The target is RNA polymerase subunit sigma-70 from Prevotella, or possibly one domain of it.

Target sequence: MAETEIHLIEGLRQQSPKAQQETLELFGRNVWAQVVRIVSCTEDAEEIYQDVFVKAFNNIDRYDGEKASLKTWLLRIAYNESVSFLRHSKTKTISLEDYGNDSDNISEEEMERIIGRPDNENIHMLRSAIQRLTPEEQALITMFYYDDLSMNDIAFVTGSTPSTIGSRLSRTRKKICKIIKNIRL

Starting binder sequence: MKKKYKKLLEILEKQHEEKQKRYDEIMKEIKKSKASKGKKRKKLLSLLALFFQIANSFMAIEELLKELKK

Structure prediction before any mutation:
């Protein structure tokens, strides 16, 4: 990865069309998945997706491989473009910091019981609960569980700290359980 | 075209089954273990992570099945 990524980055810094095409092939799915999780309209998501790569290629000289992988850096651009678009499209979004803490009382044992086994019914219930999260919360779940990003990677993407991301992930999981508990009742 | 989707479906179904088996293994470990709350907590967090991954895998399989059935 490091050797192949070094050659790719050098090509990107030279504005090589071949390096640009290869970057799209390697990371396009990750970028698309993140954009579409935040921005639900497909036409807007497609435009933002293209803008992410245009911005990345124009700003590749600012990329620092010591701070993040190329994938993680691209996801940071994708996150910022998607959240910026969403905030212009809606008057208000509720951040994780604005929710308070009423979900902190759910233990891991209770979370497992509420969610249940991963059969089809419980999977559909989990999907329904995730859809009720804010876009930022849904992006957090996607990055951690679906893109396999570490707490450090997500902190880099969002401009936060690993400790903050850990707390936000914990609260988001508990919020999911609370939503599921309310549906079942 | 559909042959490619059927091969991808087969791969995804195998991976999905392996995650389900891993889930059941961890659940059995939790049932057998009367050890510390800290170790049990780590296993429960692993179960939750697997649940999310299984749900994601299920959605991907459902999409492929829709494409195959016309």
């Amino acid at each position: 990865m490091a050797e192949t990524e070094i050659h790719l980055i050098e090509g990107l810094r030279q504005q090589s069309p071949k390096a640009q095409q290869e970057t799209l092939e390697l990371f396009g799915r990750n970028v698309w998945a993140q954009v579409v999780r935040i921005v639900s309209c497909t036409e807007d998501a497609e435009e933002i997706y293209q803008d992410v790569f245009v911005k990345a290629f124009n700003n590749i000289d600012r990329y620092d491989g010591e701070k993040a992988s190329l994938k993680t850096w691209l996801l940071r651009i994708a996150y910022n473009e998607s959240v910026s678009f969403l905030r212009h499209s809606k008057t208000k979004t509720i951040s994780l910091e604005d929710y308070g803490n009423d979900s902190d009382n759910i233990s891991e044992e209770e979370m497992e019981r509420i969610i249940g086994r991963p059969d089809n019914e419980n999977i559909h219930m989990l999907r329904s609960a995730i859809q009720r999260l804010t876009p930022e919360e849904q992006a957090l779940i996607t990055m951690f569980y679906y893109d396999d990003l570490s707490m450090n990677d997500i902190a880099f993407v969002t401009g936060s700290t690993p400790s903050t991301i850990g707390s936000r992930l914990s609260r988001t999981r508990k919020k999911i359980c609370k939503i599921i508990k309310n549906i079942r009742l | 075209m559909k042959k490619k989707y059927k091969k991808l479906l087969e791969i995804l179904e195998k991976q999905h089954e392996e995650k389900q088996k891993r889930y059941d293994e961890i659940m059995k470990e939790i049932k057998k273990s009367k050890a510390s709350k800290g170790k049990k907590r780590k296993k429960l967090l692993s179960l939750l992570a697997l649940f999310f991954q299984i749900a994601n895998s299920f959605m991907a399989i459902e999409e492929l099945l829709k494409e195959l059935k016309k």

All structures and effects described here are computed, and none has been measured in an experiment.

## Mutant 1: position 44

The first mutation is L to R at position 44, in the binder's second helix, where leucine lies against the target's E108, E109 and E112. The calculation favors the mutant, which becomes the parent. R44 keeps the contacts with E108 and E109 and forms a salt bridge to E112, although the binder's K40 loses its bridge to E109. A long, positive side chain plausibly suits this acidic patch better than leucine does.

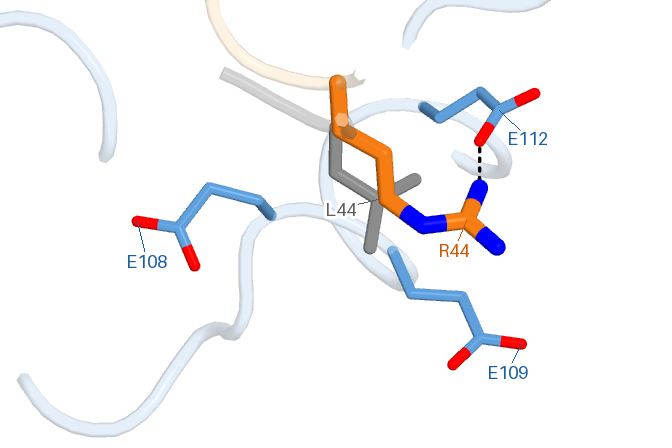
L to R at position 44 beside target E108, E109 and E112, with the old side chain in gray, the new one in orange and target residues in blue. Dashes in these pictures mark polar contacts in a single prediction; the text follows the consensus of the predictions, so the two can differ.

## Mutant 2: positions 48, 55 and 58

This mutant combines L to S at position 48, A to P at position 55 and F to M at position 58. In the parent, L48 contacts target R173, A55 contacts I123, and F58 rests on N120, I123 and H124. The mutant is strongly disfavored by the calculation and is discarded. No reliable bound arrangement emerges. Proline may disrupt the second helix and serine gives up nonpolar surface, but the individual effects cannot be separated.

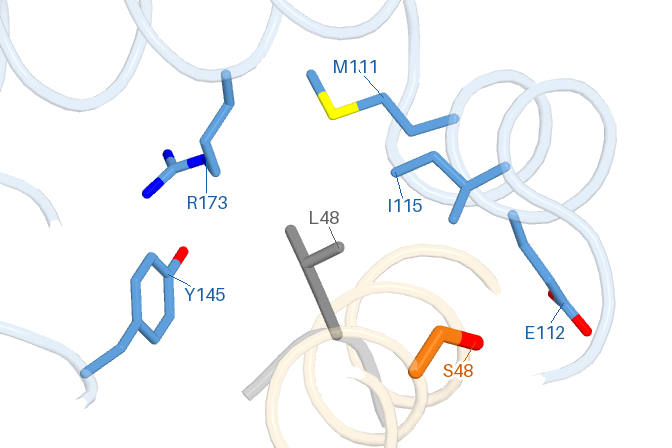
L to S at position 48, with the mutant laid onto the parent's pose near target M111, E112, I115, Y145 and R173.

## Mutant 3: position 47

L47 of the binder only grazes target E112, and the mutation is L to V at position 47. The two designs perform alike in silico, so the parent is retained. Valine makes no persistent contact with the target, which suggests that the leucine contact contributes little.

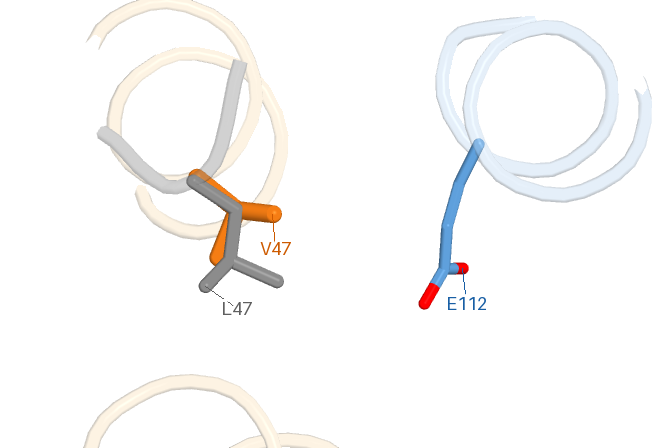
L to V at position 47, next to target E112.

## Mutant 4: position 62

E to R at position 62 reverses the charge of a binder residue that forms a salt bridge with target R127. Predicted affinity is essentially unchanged, and the mutation is not kept. R62 hydrogen-bonds to target H124, while the binder's F58 loses contact with that histidine and Q20 loses its hydrogen bond to the backbone of target P118. The new bond may offset the losses, or these interactions may carry little weight.

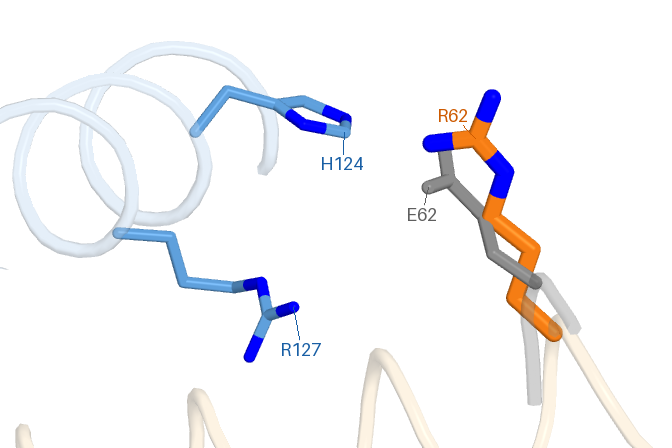
E to R at position 62, with target H124 and R127.

## Mutant 5: positions 27 and 41

M to K at position 27, in the first helix, accompanies R to D at position 41, in the second. M27 lies against target E112, and R41 forms a salt bridge with E108. The pair is expected to enhance affinity, and both mutations pass into the new parent.

K27 forms a salt bridge with E112, though it sits near the positive target R117. The binder's Y23 gains contact with R117 and a hydrogen bond to the backbone of G116, and L45 reaches target R173. These gains may outweigh the placement of D41 against the like-charged E108. The contacts offer no reason for aspartate itself to help, and neither mutation is tested alone.

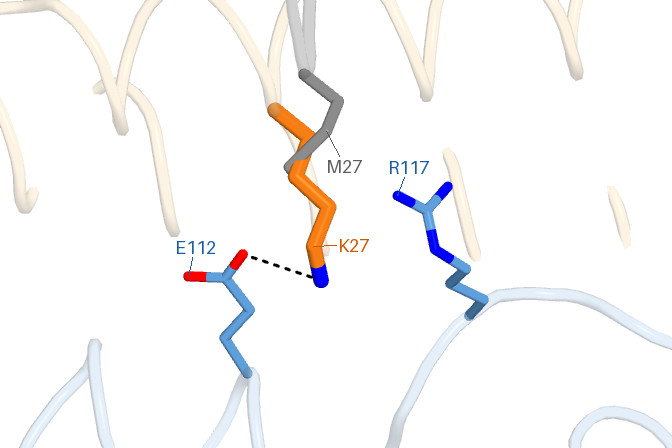
M to K at position 27, with target E112 and R117.

## Mutant 6: positions 48, 51 and 55

The mutations are L to I at position 48, F to V at position 51 and A to L at position 55. L48 contacts target R173, F51 spreads across I115, R117, P118, N122, I123 and L126, and A55 touches I123. This mutant outperforms the parent in silico and replaces it.

I48 now packs against M111 and I115, V51 retains I115 and P118, and L55 covers I123, L126 and R127. The binder's I54 and M59 gain contacts with target I123 and Y146, respectively, while Y23 loses its hydrogen bond, F52 leaves Y146 and F58 leaves N120. Leucine at 55 thus takes over part of the surface vacated at 51. This redistribution of bulk probably fits the hydrophobic face better, although the credit belongs to the combination.

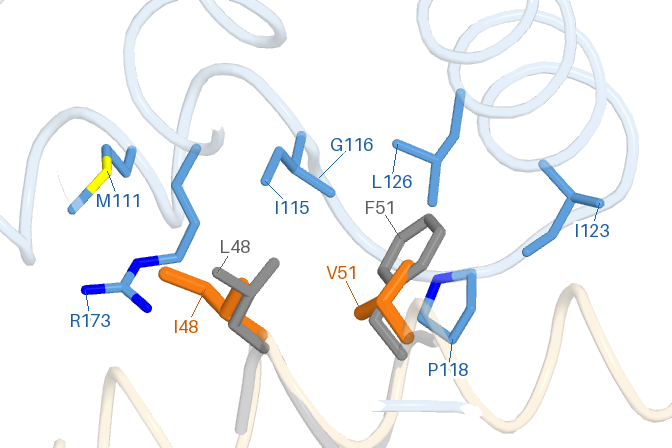
F to V at position 51 and L to I at position 48, among target M111, I115, G116, P118, I123, L126 and R173.

## Mutant 7: positions 24 and 58

D to S at position 24 is paired with F to V at position 58. The aspartate forms a salt bridge with target R117, and the phenylalanine lies on I123 and H124. The calculation has no clear preference, and the parent stands. S24 has no lasting target contact and V58 only brushes I123, while the binder's Y23 and V51 shift toward target G116. Both original side chains appear dispensable, perhaps because these adjustments compensate.

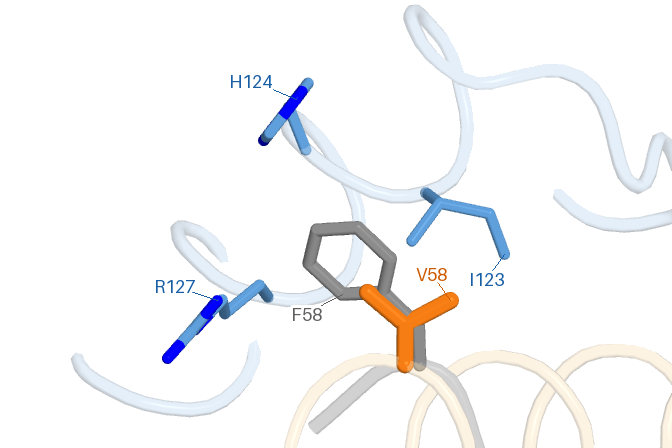
F to V at position 58, near target I123, H124 and R127.

## Mutant 8: positions 45 and 49

Here L to E at position 45 and A to K at position 49 add charges where the binder meets target E108 and Y145, respectively. The mutant is expected to reduce affinity and is set aside. K49 contacts F144 and Y145 and forms a salt bridge with target D148, but E45 puts a negative charge beside E108, and the binder's I48 moves off I115. Repulsion or the altered packing may outweigh the new bridge.

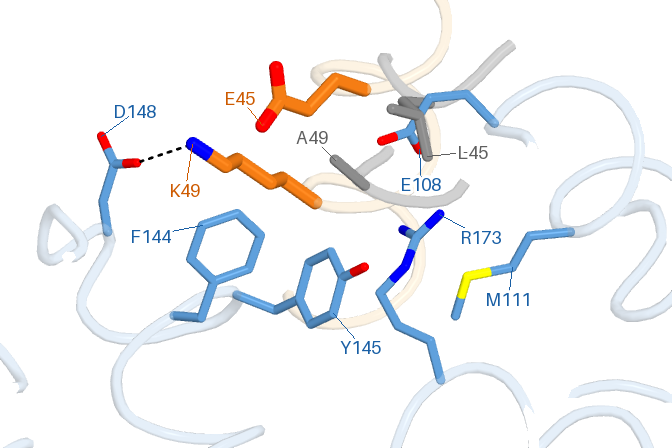
A to K at position 49 and L to E at position 45, with target E108, M111, F144, Y145, D148 and R173.

## Mutant 9: position 44

R to F at position 44 replaces the arginine that contacts target E108 and E109 and forms a salt bridge with E112. The mutant is level with the parent in silico, and arginine stays. F44 lies against the same glutamates, and the binder's Y23 gains a hydrogen bond to E112. A positive charge therefore seems optional here, since a broad ring and a neighboring polar contact may serve equally well.

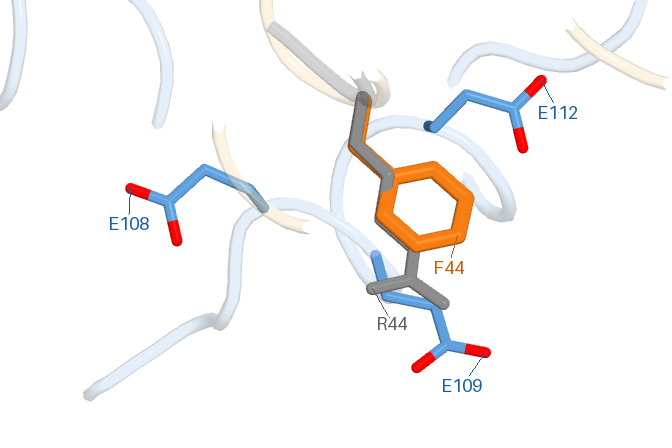
R to F at position 44, against target E108, E109 and E112.

## Mutant 10: positions 20 and 23

Q to I at position 20 and Y to M at position 23 alter the first helix where it meets a target loop. Q20 hydrogen-bonds to the backbone of P118, and Y23 rests on R117 and P118. A large reduction in affinity is expected, and the parent is kept. The calculation cannot place this binder with confidence. Isoleucine cannot make the side-chain hydrogen bond, but mutant 4 loses that bond without penalty, so removal of the tyrosine ring, alone or together with the glutamine, is the likelier cause.

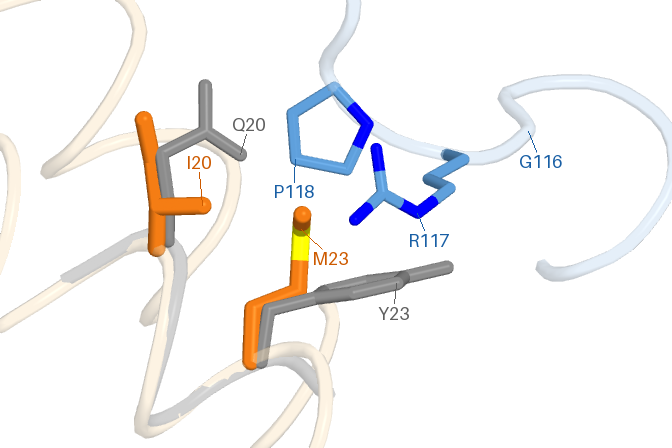
Y to M at position 23 and Q to I at position 20, with the mutant laid onto the parent's pose beside target G116, R117 and P118.

## Mutant 11: positions 51, 55 and 62

This mutant carries V to G at position 51, L to I at position 55 and E to V at position 62. V51 contacts target I115 and P118, L55 contacts I123, L126 and R127, and E62 pairs with R127. It underperforms by a wide margin in silico and is dropped. Its binding mode is unresolved. Glycine removes packing and tends to destabilize helices, and isoleucine may fit less well than leucine. Given mutant 4, the lost salt bridge is a weaker explanation.

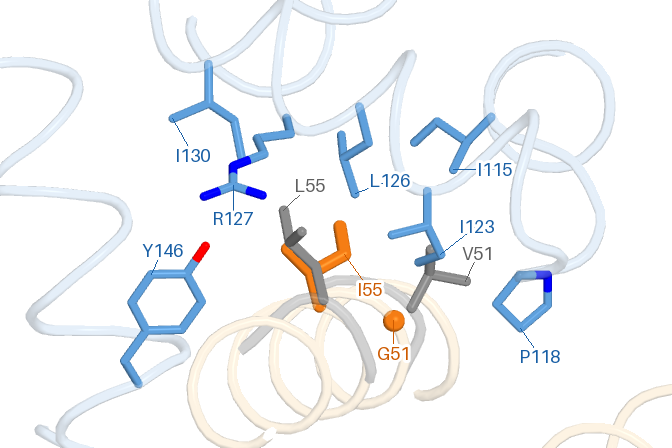
L to I at position 55 and V to G at position 51, with the mutant laid onto the parent's pose near target I115, P118, I123, L126, R127, I130 and Y146.

## Mutant 12: positions 45 and 62

L to V at position 45 and E to D at position 62 shorten the side chains that contact target E108 and form a salt bridge with R127, respectively. The calculation disfavors the pair, leaving the parent in place. Both interactions survive, so the direct contacts do not explain the result. The binder's I48 and V51 both lose target I115, however, and new contacts with Y145 and Y146 may not make up for that.

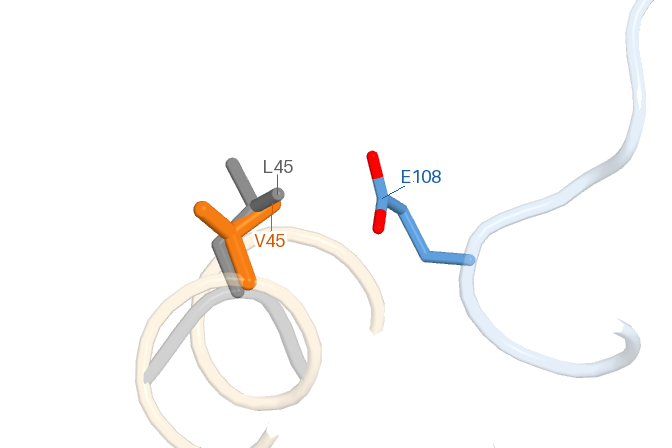
L to V at position 45 beside target E108, with the parent laid onto the mutant's pose.

## Mutant 13: positions 41, 48 and 56

D to Y at position 41, I to Y at position 48 and N to I at position 56 are introduced together. D41 lies against target E108, I48 against M111 and I115, and N56 against Y146. Affinity is expected to fall, and none of the mutations is retained.

The binder shifts on the target. Y41 hydrogen-bonds to the backbone of E109, I56 contacts I141, T142 and Y146, and the binder's N-terminal end reaches target E46. Y48 hydrogen-bonds to the backbone of G116 and R117, while the binder's Q20 and Y23 lose their hold on that loop. The bulky tyrosine may displace the first helix, so that the new contacts come at the expense of established ones.

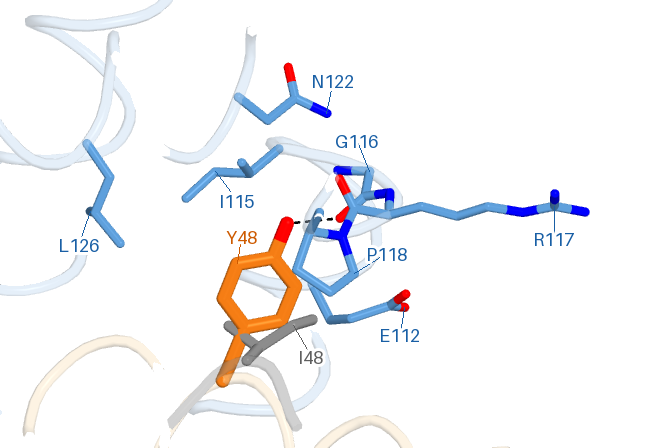
I to Y at position 48, with the parent laid onto the mutant's pose among target E112, I115, G116, R117, P118, N122 and L126.

## Mutant 14: positions 44 and 55

The mutations are R to N at position 44, which faces target E108, E109 and E112, and L to R at position 55, which covers I123, L126 and R127. The calculation heavily disfavors this mutant, and the parent remains. The binder is displaced, N44 makes no salt bridge, and R55 lies among target I123, L126 and I130. Because mutant 9 tolerates loss of the bridge, a charge in this hydrophobic patch is the more plausible cause, though asparagine may contribute.

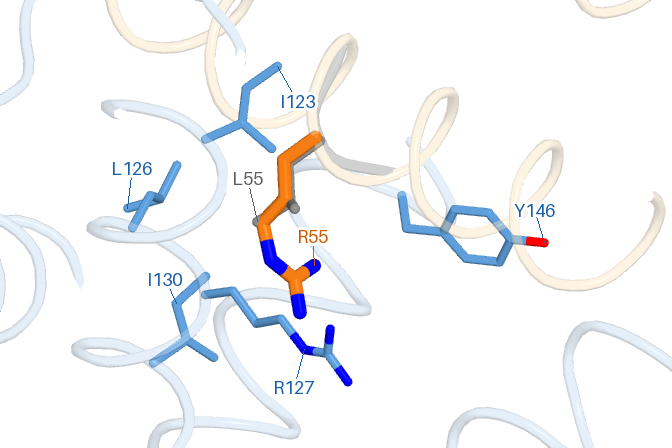
L to R at position 55, with target I123, L126, R127, I130 and Y146.

## Mutant 15: positions 47, 51 and 52

L to R at position 47 is combined with V to I at position 51 and F to W at position 52. L47 touches target E112, V51 contacts I115 and P118, and F52 sits among L126, I130, I141, Y145 and I176. The mutant falls far below the parent in silico and is not adopted. No dependable complex is predicted. Tryptophan may be too large for the pocket around F52, but the other mutations cannot be excluded.

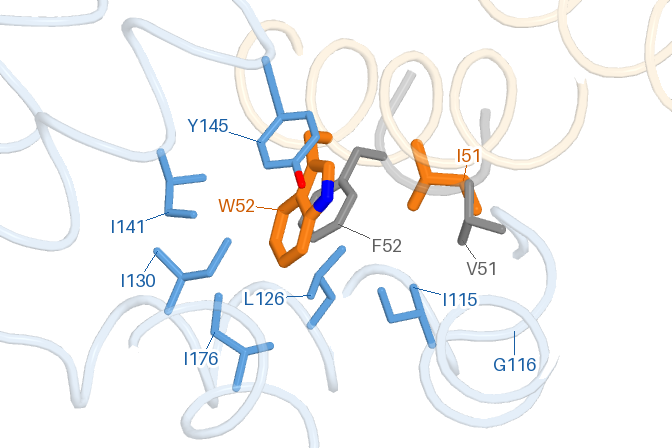
F to W at position 52 and V to I at position 51, near target I115, G116, L126, I130, I141, Y145 and I176.

## The resulting design

The best design is mutant 6, which also carries the mutations of mutants 1 and 5. It far outperforms the starting binder in silico, and its interface is predicted with confidence.

Final binder sequence: MKKKYKKLLEILEKQHEEKQKRYDEIKKEIKKSKASKGKKDKKRLSLIALVFQILNSFMAIEELLKELKK

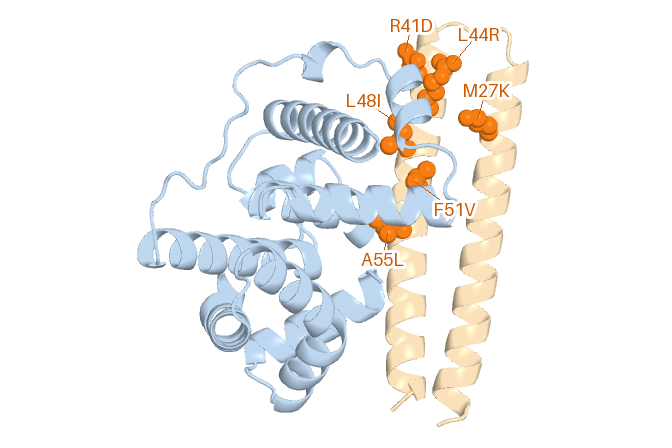
The final complex, with the target in pale blue, the binder in pale orange and side chains that differ from the start as orange spheres.

## What the target wants from a binder

The predictions favor a hydrophobic core on the binder's second helix. F52 occupies the pocket formed by target L126, I130, I141, Y145 and I176, while medium-sized aliphatic residues, I48, V51 and L55, cover the surface from target M111 and I115 to I123 and L126. On one side, the binder's Q20 and Y23 engage the target's G116 to P118 loop and are best kept together. The target's acidic patch of E108, E109 and E112 suits arginine or phenylalanine at binder position 44, and the lysine at 27 is favored in combination with aspartate at 41. Binder positions 24, 47, 58 and 62 each tolerate at least one substitution.

Combinations that put proline, glycine, serine or a charge into the core, or large aromatic residues at 48 or 52, are disfavored by the calculation, as are both that replace L45. These cautions rest on mutants with several changes, so they apply most firmly to the combinations examined.